The target is a MarR family transcriptional regulator from Eubacteriales.

Target sequence: MEWYDLGLLRCIMDFRRQMNDLCACIFRQDELYDIWAKHSGMKPSTVTVLYMLDQFSEMTQGGIAQMCLLPKQTIHTVVQELEQAGYLEKVSVSGRKEKPLRLTESGKRYTADKLGGLYRAEERAAAAMGTEQFAMMVEMTRKFTDSFEKEIRNGAE

Starting minibinder sequence: SEEKAEQDELEREILEMVDMLKAAIRAAEEKLKSGDENERRRAREALKHAKEALPIFQEMLPAIRELMRRRKAREAAQ

Predicted starting complex, target first:
Amino acid sequence: MEWYDLGLLRCIMDFRRQMNDLCACIFRQDELYDIWAKHSGMKPSTVTVLYMLDQFSEMTQGGIAQMCLLPKQTIHTVVQELEQAGYLEKVSVSGRKEKPLRLTESGKRYTADKLGGLYRAEERAAAAMGTEQFAMMVEMTRKFTDSFEKEIRNGAE
Amino acid sequence: SEEKAEQDELEREILEMVDMLKAAIRAAEEKLKSGDENERRRAREALKHAKEALPIFQEMLPAIRELMRRRKAREAAQ
């Protein structure tokens, strides 16, 4: 590795520090959802499934497992429990191997009751930043994610 | 000199990052023993990140020192 001057090395160090800090924040945010679930007497995986279906309307079990990086068996077990309780249902869609899931009306009410405190915590955290600053954070995160995805798909390591 | 002060500050910050990443590796390795599947998943992700990042910072130190050694040798030859 060849370095041209201390100024370049400073820029590289600052970038690597910022990337490390961003990753740490992402990991901490993921942990905070589990912490909230446990304090609320709920399994983190149950909160995950309810949250995803409440926010994204319809998802397959495989989609939830992949997006949340959880084992398929963990998601399957939670889905069976929620379905037996009447909170989830399968959506009949012609030609699909894996049927999407959605919350039933009682599942929507259950989720609103059980996750209301989590949603309020998210809203208060965003409000503490201020509306404009929170919107800017979302916009910048989307821009970085799009750029990073492009570089990963192009193999530009 | 300003250049030496900049080198010293940069090296200190790199060492701080190295120490933080080593501590993160130790913490993640301990959490891999958890009975909680989500804690183990987070630990695996954190461990992968820290193990990939650590050598980047570790390699910066000798690179900085080699750069400064070469510059001093060129100055002495002039």

All structures and binding outcomes here are computed predictions, with no experimental measurements behind them.

The first step applies A46V to the starting binder, and the variant is expected to be a much weaker binder. Ala46, in helix 2, rests against target Phe27, whereas with valine the complex cannot be modelled reliably. A β-branched side chain may suit this helical position poorly. The starting design remains the incumbent.

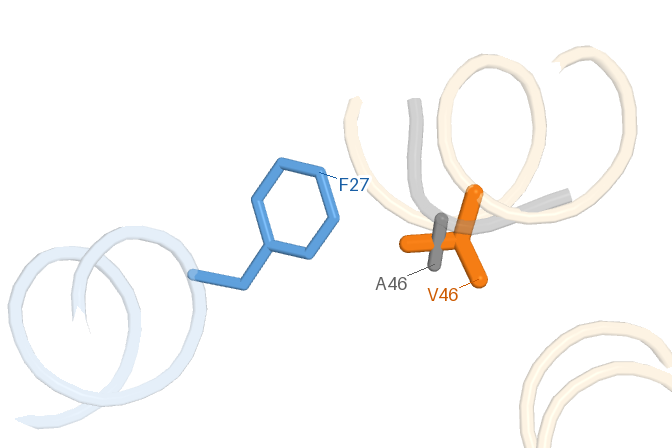
A46V overlaid on the incumbent's pose near target Phe27, with the old side chain gray, the new one orange and the target blue. Only one of the repeated predictions is pictured each time, with dashes for its possible hydrogen bonds; the text goes by what most predictions agree on, which may be fewer bonds.

F57S is expected to give a weaker binder. Phe57, in helix 2, lies against target Arg16, and the serine variant has no dependable placement. Serine probably offers too little surface to replace an aromatic ring beside the arginine.

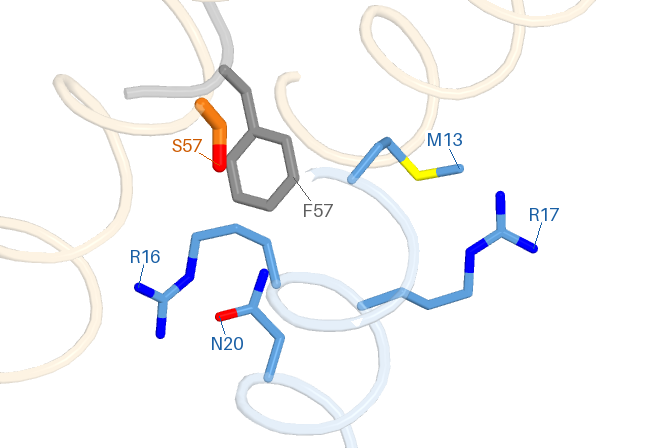
F57S with target Met13, Arg16, Arg17 and Asn20.

With E59L, predicted binding is essentially unchanged. Neither side chain at this helix 2 position holds a steady target contact. Binder Asn38 gains a contact with target Pro44, but the edit is not kept.

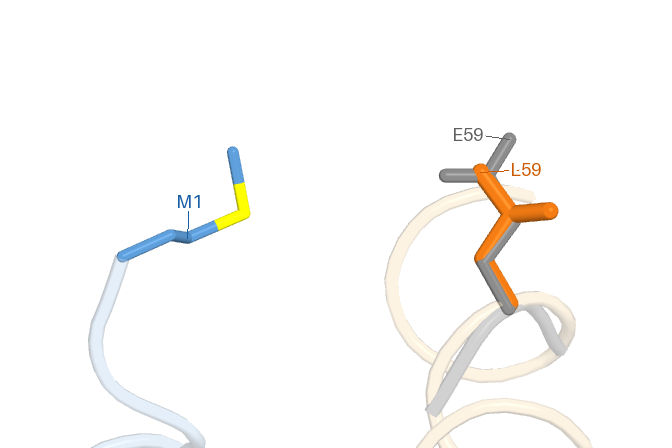
E59L with target Met1.

A much weaker binder is expected from E6A. Glu6, in helix 1, only grazes target Leu6, yet the alanine variant's placement is uncertain. So slight a contact does not explain the loss.

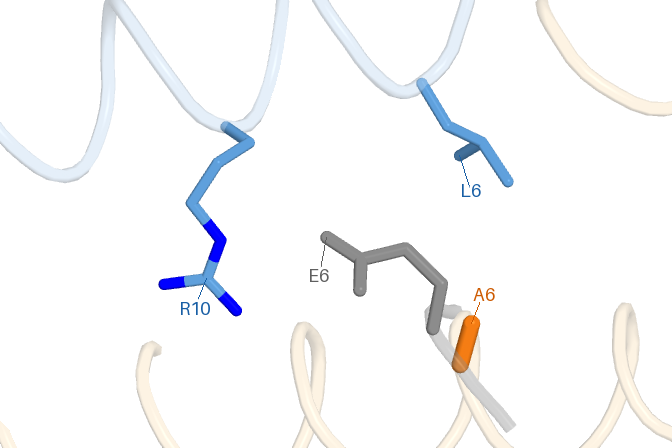
E6A overlaid on the incumbent's pose, with target Leu6 and Arg10.

E9D is also expected to weaken binding greatly. Binder Glu9, in helix 1, just brushes target Arg10. Aspartate keeps the charge on a shorter side chain, but yields no reliable complex. Reach may matter, though the contacts say little.

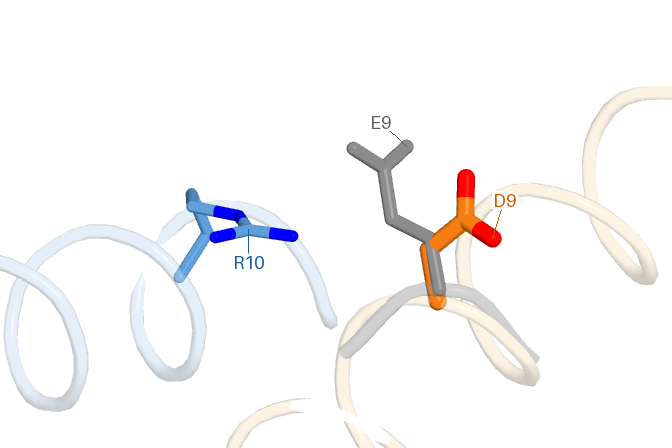
E9D overlaid on the incumbent's pose, with target Arg10.

The R41D variant is expected to be a far weaker binder. Arg41, in helix 2, forms a salt bridge with target Asp30 and leans on target Leu70. The variant cannot be placed with confidence, plausibly because an acid now faces an acid.

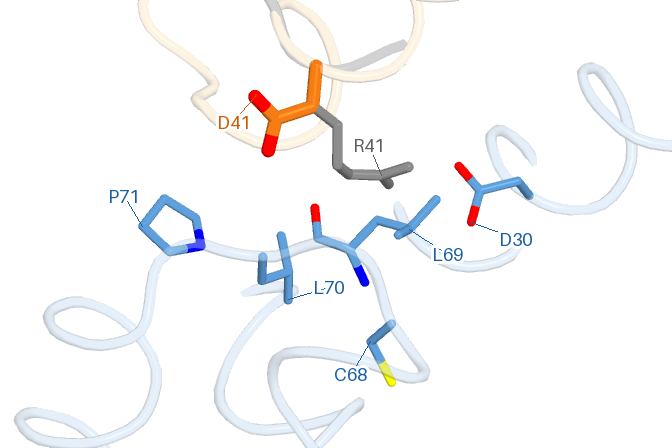
R41D overlaid on the incumbent's pose, with target Asp30, Cys68, Leu69, Leu70 and Pro71.

At the same position, R41K is expected to make a much weaker binder. Lysine could in principle pair with target Asp30, yet no clear binding mode emerges. Positive charge alone seems insufficient, which points to arginine's length or its flat, hydrogen-bonding guanidinium group.

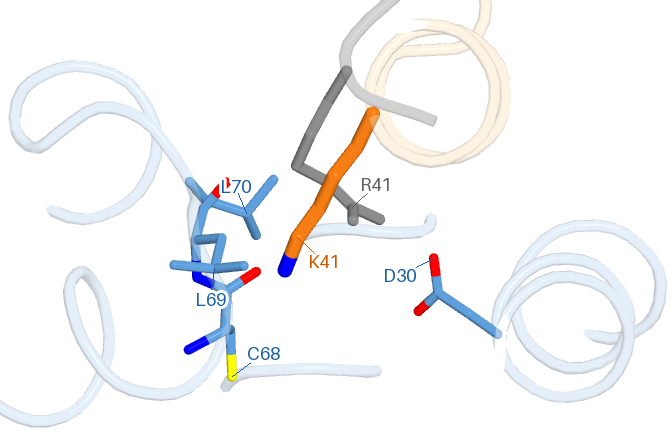
R41K overlaid on the incumbent's pose, with target Asp30, Cys68, Leu69 and Leu70.

For F57R, the expectation is a far weaker binder. The ring that meets target Arg16 gives way to a cation, and the bound arrangement becomes uncertain. Repulsion between the arginines may add to the lost packing, consistent with the milder effect of serine.

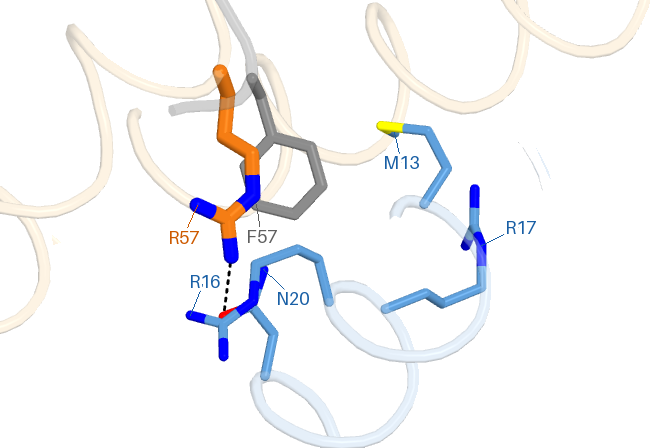
F57R with target Met13, Arg16, Arg17 and Asn20.

R41L sharply lowers predicted binding. Leucine might suit target Leu70, but it cannot form the salt bridge to target Asp30, and the variant lacks a trustworthy pose. Together, the three replacements suggest that both the charge and the shape of binder Arg41 matter.

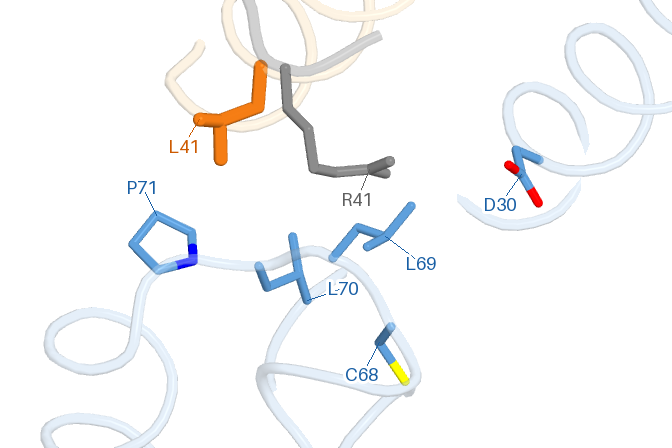
R41L with target Asp30, Cys68, Leu69, Leu70 and Pro71.

The next step, K31H, is expected to produce a much weaker binder. Binder Lys31, in helix 1, has no persistent target contact, and the histidine variant is not reliably positioned. The contacts leave this result unexplained.

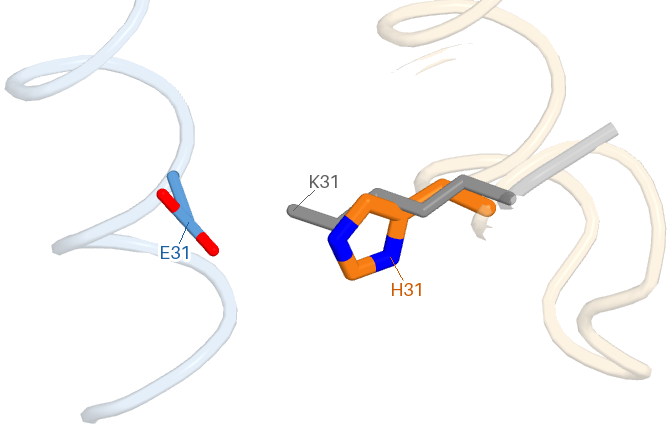
K31H overlaid on the incumbent's pose, with target Glu31.

The A46K variant is expected to be a much stronger binder. Lysine keeps alanine's contact with target Phe27 and adds a salt bridge to target Glu31. Elsewhere, binder Met17 gains a contact with target Arg17, while binder Glu45 loses its contact with Phe27. Unlike valine, lysine is unbranched, and the gain probably comes from laying its aliphatic stem along the ring while its amine reaches the acid. This variant becomes the incumbent.

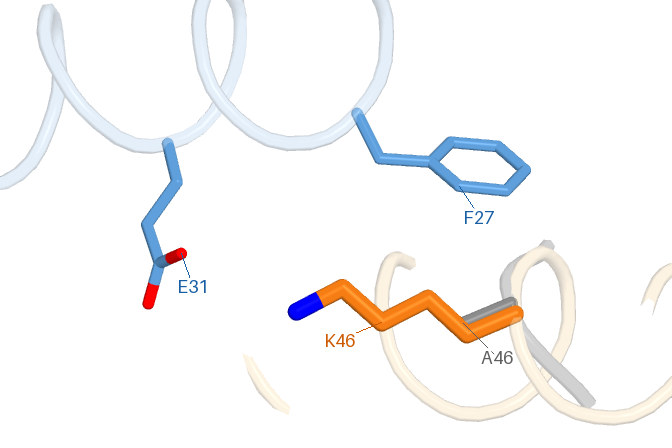
A46K with target Phe27 and Glu31.

Against the new incumbent, E6N is expected to bind far more weakly. Binder Glu6 still makes only glancing contact with target Leu6, and asparagine leaves the pose unresolved. Both replacements here remove a negative charge, which may matter, but the contacts show no partner for it.

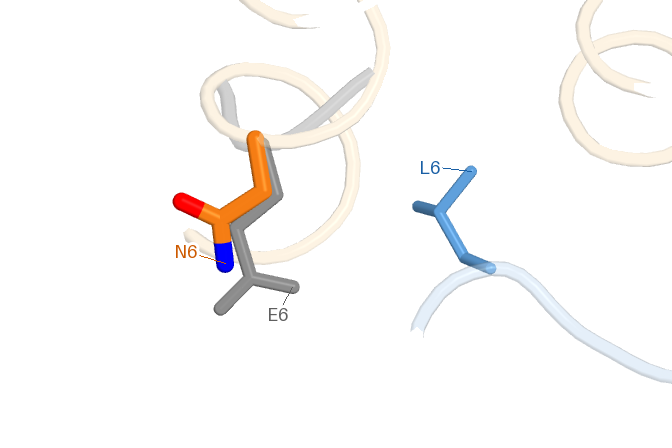
E6N overlaid on the incumbent's pose, with target Leu6.

L10W is expected to yield a much weaker binder. Leu10, in helix 1, nestles among target Leu9, Arg10 and Met13. The tryptophan variant cannot be modelled convincingly, perhaps because an indole is too bulky for that space.

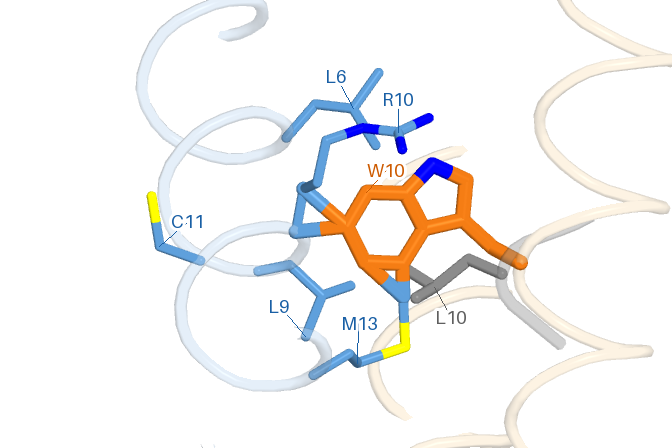
L10W with target Leu6, Leu9, Arg10, Cys11 and Met13.

Predicted binding falls steeply with H49M. His49, in helix 2, hydrogen-bonds to target Asn20 and sits against target Cys23 and Phe27. Methionine gives no dependable complex, probably because it supplies neither the ring nor a comparable hydrogen bond.

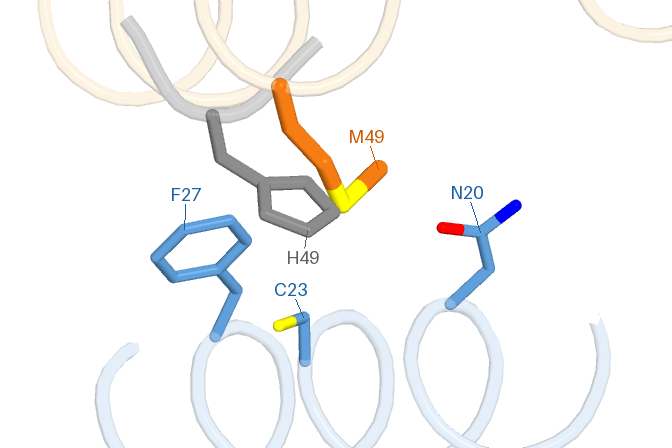
H49M with target Asn20, Cys23 and Phe27.

A far weaker binder is expected after E13Q. Glu13, in helix 1, forms salt bridges with target Arg10 and Arg17, although it also lies near target Asp14. Glutamine is similar in size but neutral, and its variant's placement is doubtful. Attraction to the arginines apparently outweighs repulsion from the aspartate.

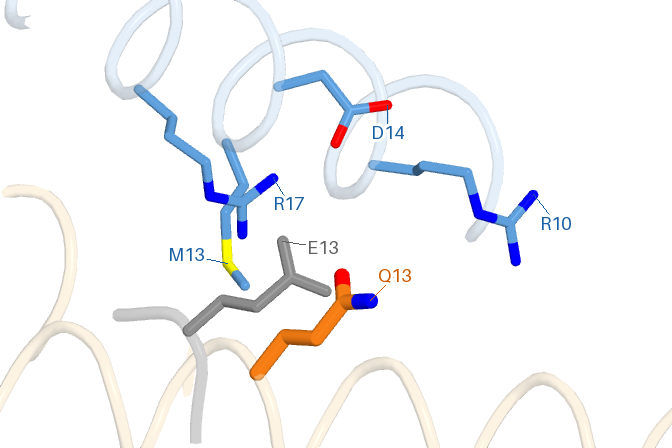
E13Q with target Arg10, Met13, Asp14 and Arg17.

With L10D, the design is expected to be a much weaker binder. Leucine's packing against target Leu9, Arg10 and Met13 gives way to an uncertain pose. Despite the nearby arginine, a short acid likely suits this largely nonpolar patch poorly. Taken with tryptophan, this suggests a need for a medium-sized hydrophobic residue.

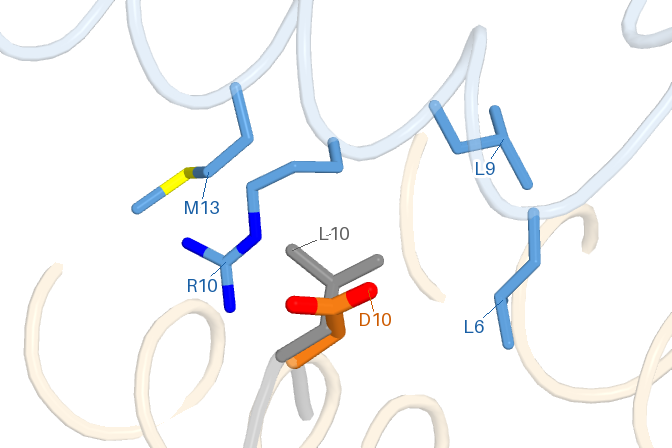
L10D overlaid on the incumbent's pose, with target Leu6, Leu9, Arg10 and Met13.

R42E is predicted to weaken binding severely. Arg42, in helix 2, contacts target Glu31 and forms a salt bridge with target Asp34, with target Lys38 close by. The variant has no well-defined binding mode. Glutamate might complement Lys38, but repulsion from the acids presumably dominates.

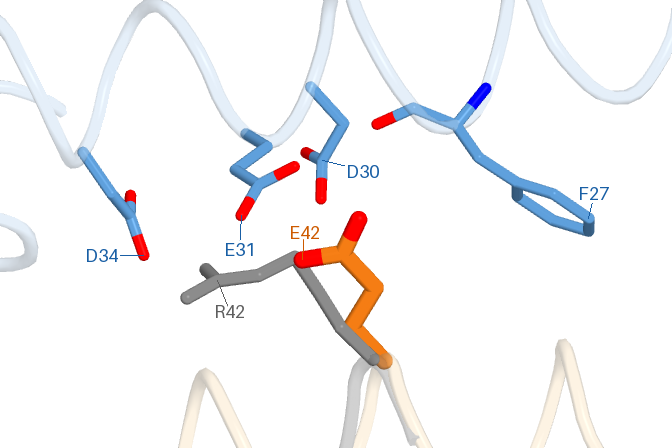
R42E overlaid on the incumbent's pose, with target Phe27, Asp30, Glu31 and Asp34.

A63E is expected to give a stronger binder. Ala63, in helix 2, has no steady target contact in the incumbent, whereas glutamate reaches target Leu9. Binder Met60 also gains a contact with Leu9, and binder Gln7 one with target Leu6. Glu63 forms no salt bridge with the target, so the benefit may come from added packing more than from charge. The edit is carried forward with A46K.

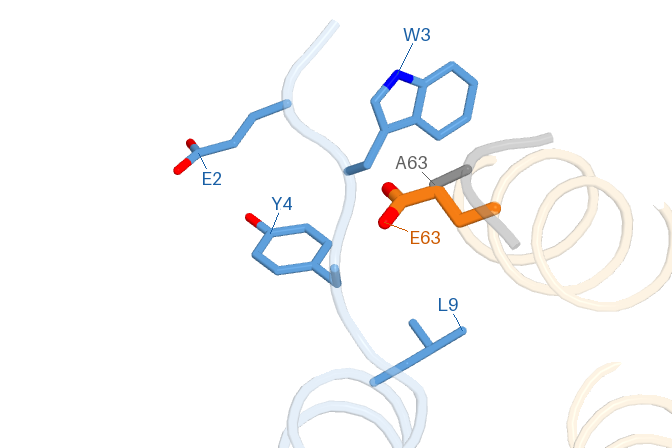
A63E with target Glu2, Trp3, Tyr4 and Leu9.

The L21Q variant is expected to bind about as well as the incumbent. At this helix 1 position, leucine and glutamine alike only skim target Asn20. Binder Glu6 gains a contact with target Trp3, while binder His49 loses its hydrogen bond to Asn20. These changes may offset each other, or that bond may be only part of histidine's value. The edit is not kept.

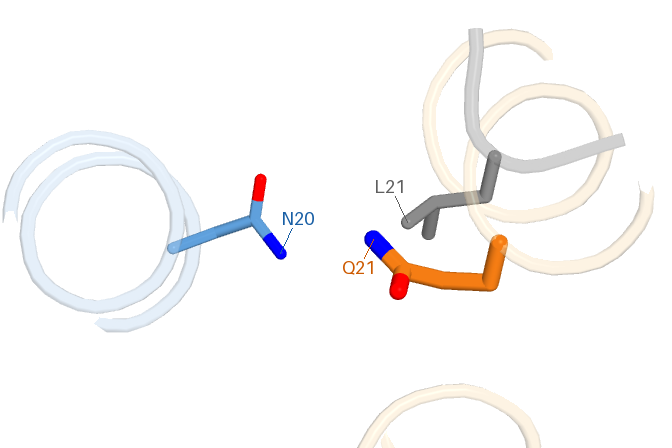
L21Q with target Asn20.

The best design overall is A46K/A63E, which has a confidently modelled interface and is expected to be a much stronger binder than the starting design.

Final sequence: SEEKAEQDELEREILEMVDMLKAAIRAAEEKLKSGDENERRRAREKLKHAKEALPIFQEMLPEIRELMRRRKAREAAQ

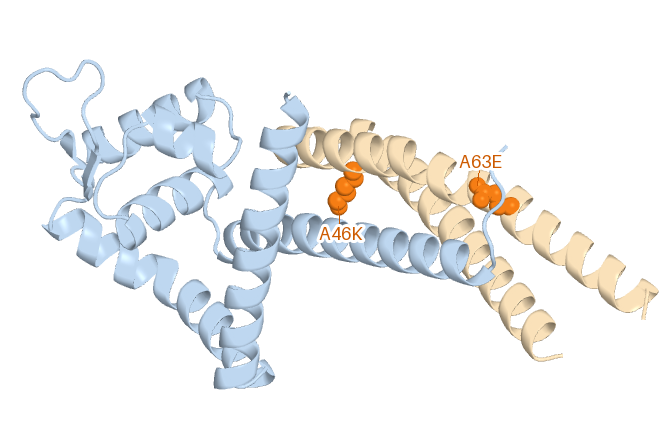
The whole final complex, with the target pale blue, the binder pale orange and the A46K/A63E side chains as orange spheres.

The predictions favor a binder that matches two oppositely charged regions of this target. Facing the target's acidic Asp30, Glu31 and Asp34, they favor arginine at binder positions 41 and 42 and lysine at 46, where the side chain also lies along target Phe27. Facing target Arg10 and Arg17, they favor glutamate at binder position 13.

For packing, the preferred binder residues are a medium-sized hydrophobic Leu10 against target Leu9 and Met13, the polar ring of His49 beside target Asn20 and Phe27, an aromatic Phe57 against target Arg16, and Glu63, which is long enough to reach target Leu9. The predictions disfavor removing or reversing the paired charges, and even the conservative exchange of Arg41 for lysine. They also disfavor valine at binder position 46, a bulky or acidic residue at 10, and loss of the ring at 49 or 57. Binder Glu6, Glu9 and Lys31 appear best retained despite having little or no direct contact, while positions 21 and 59 tolerate the edits tried without predicted gain.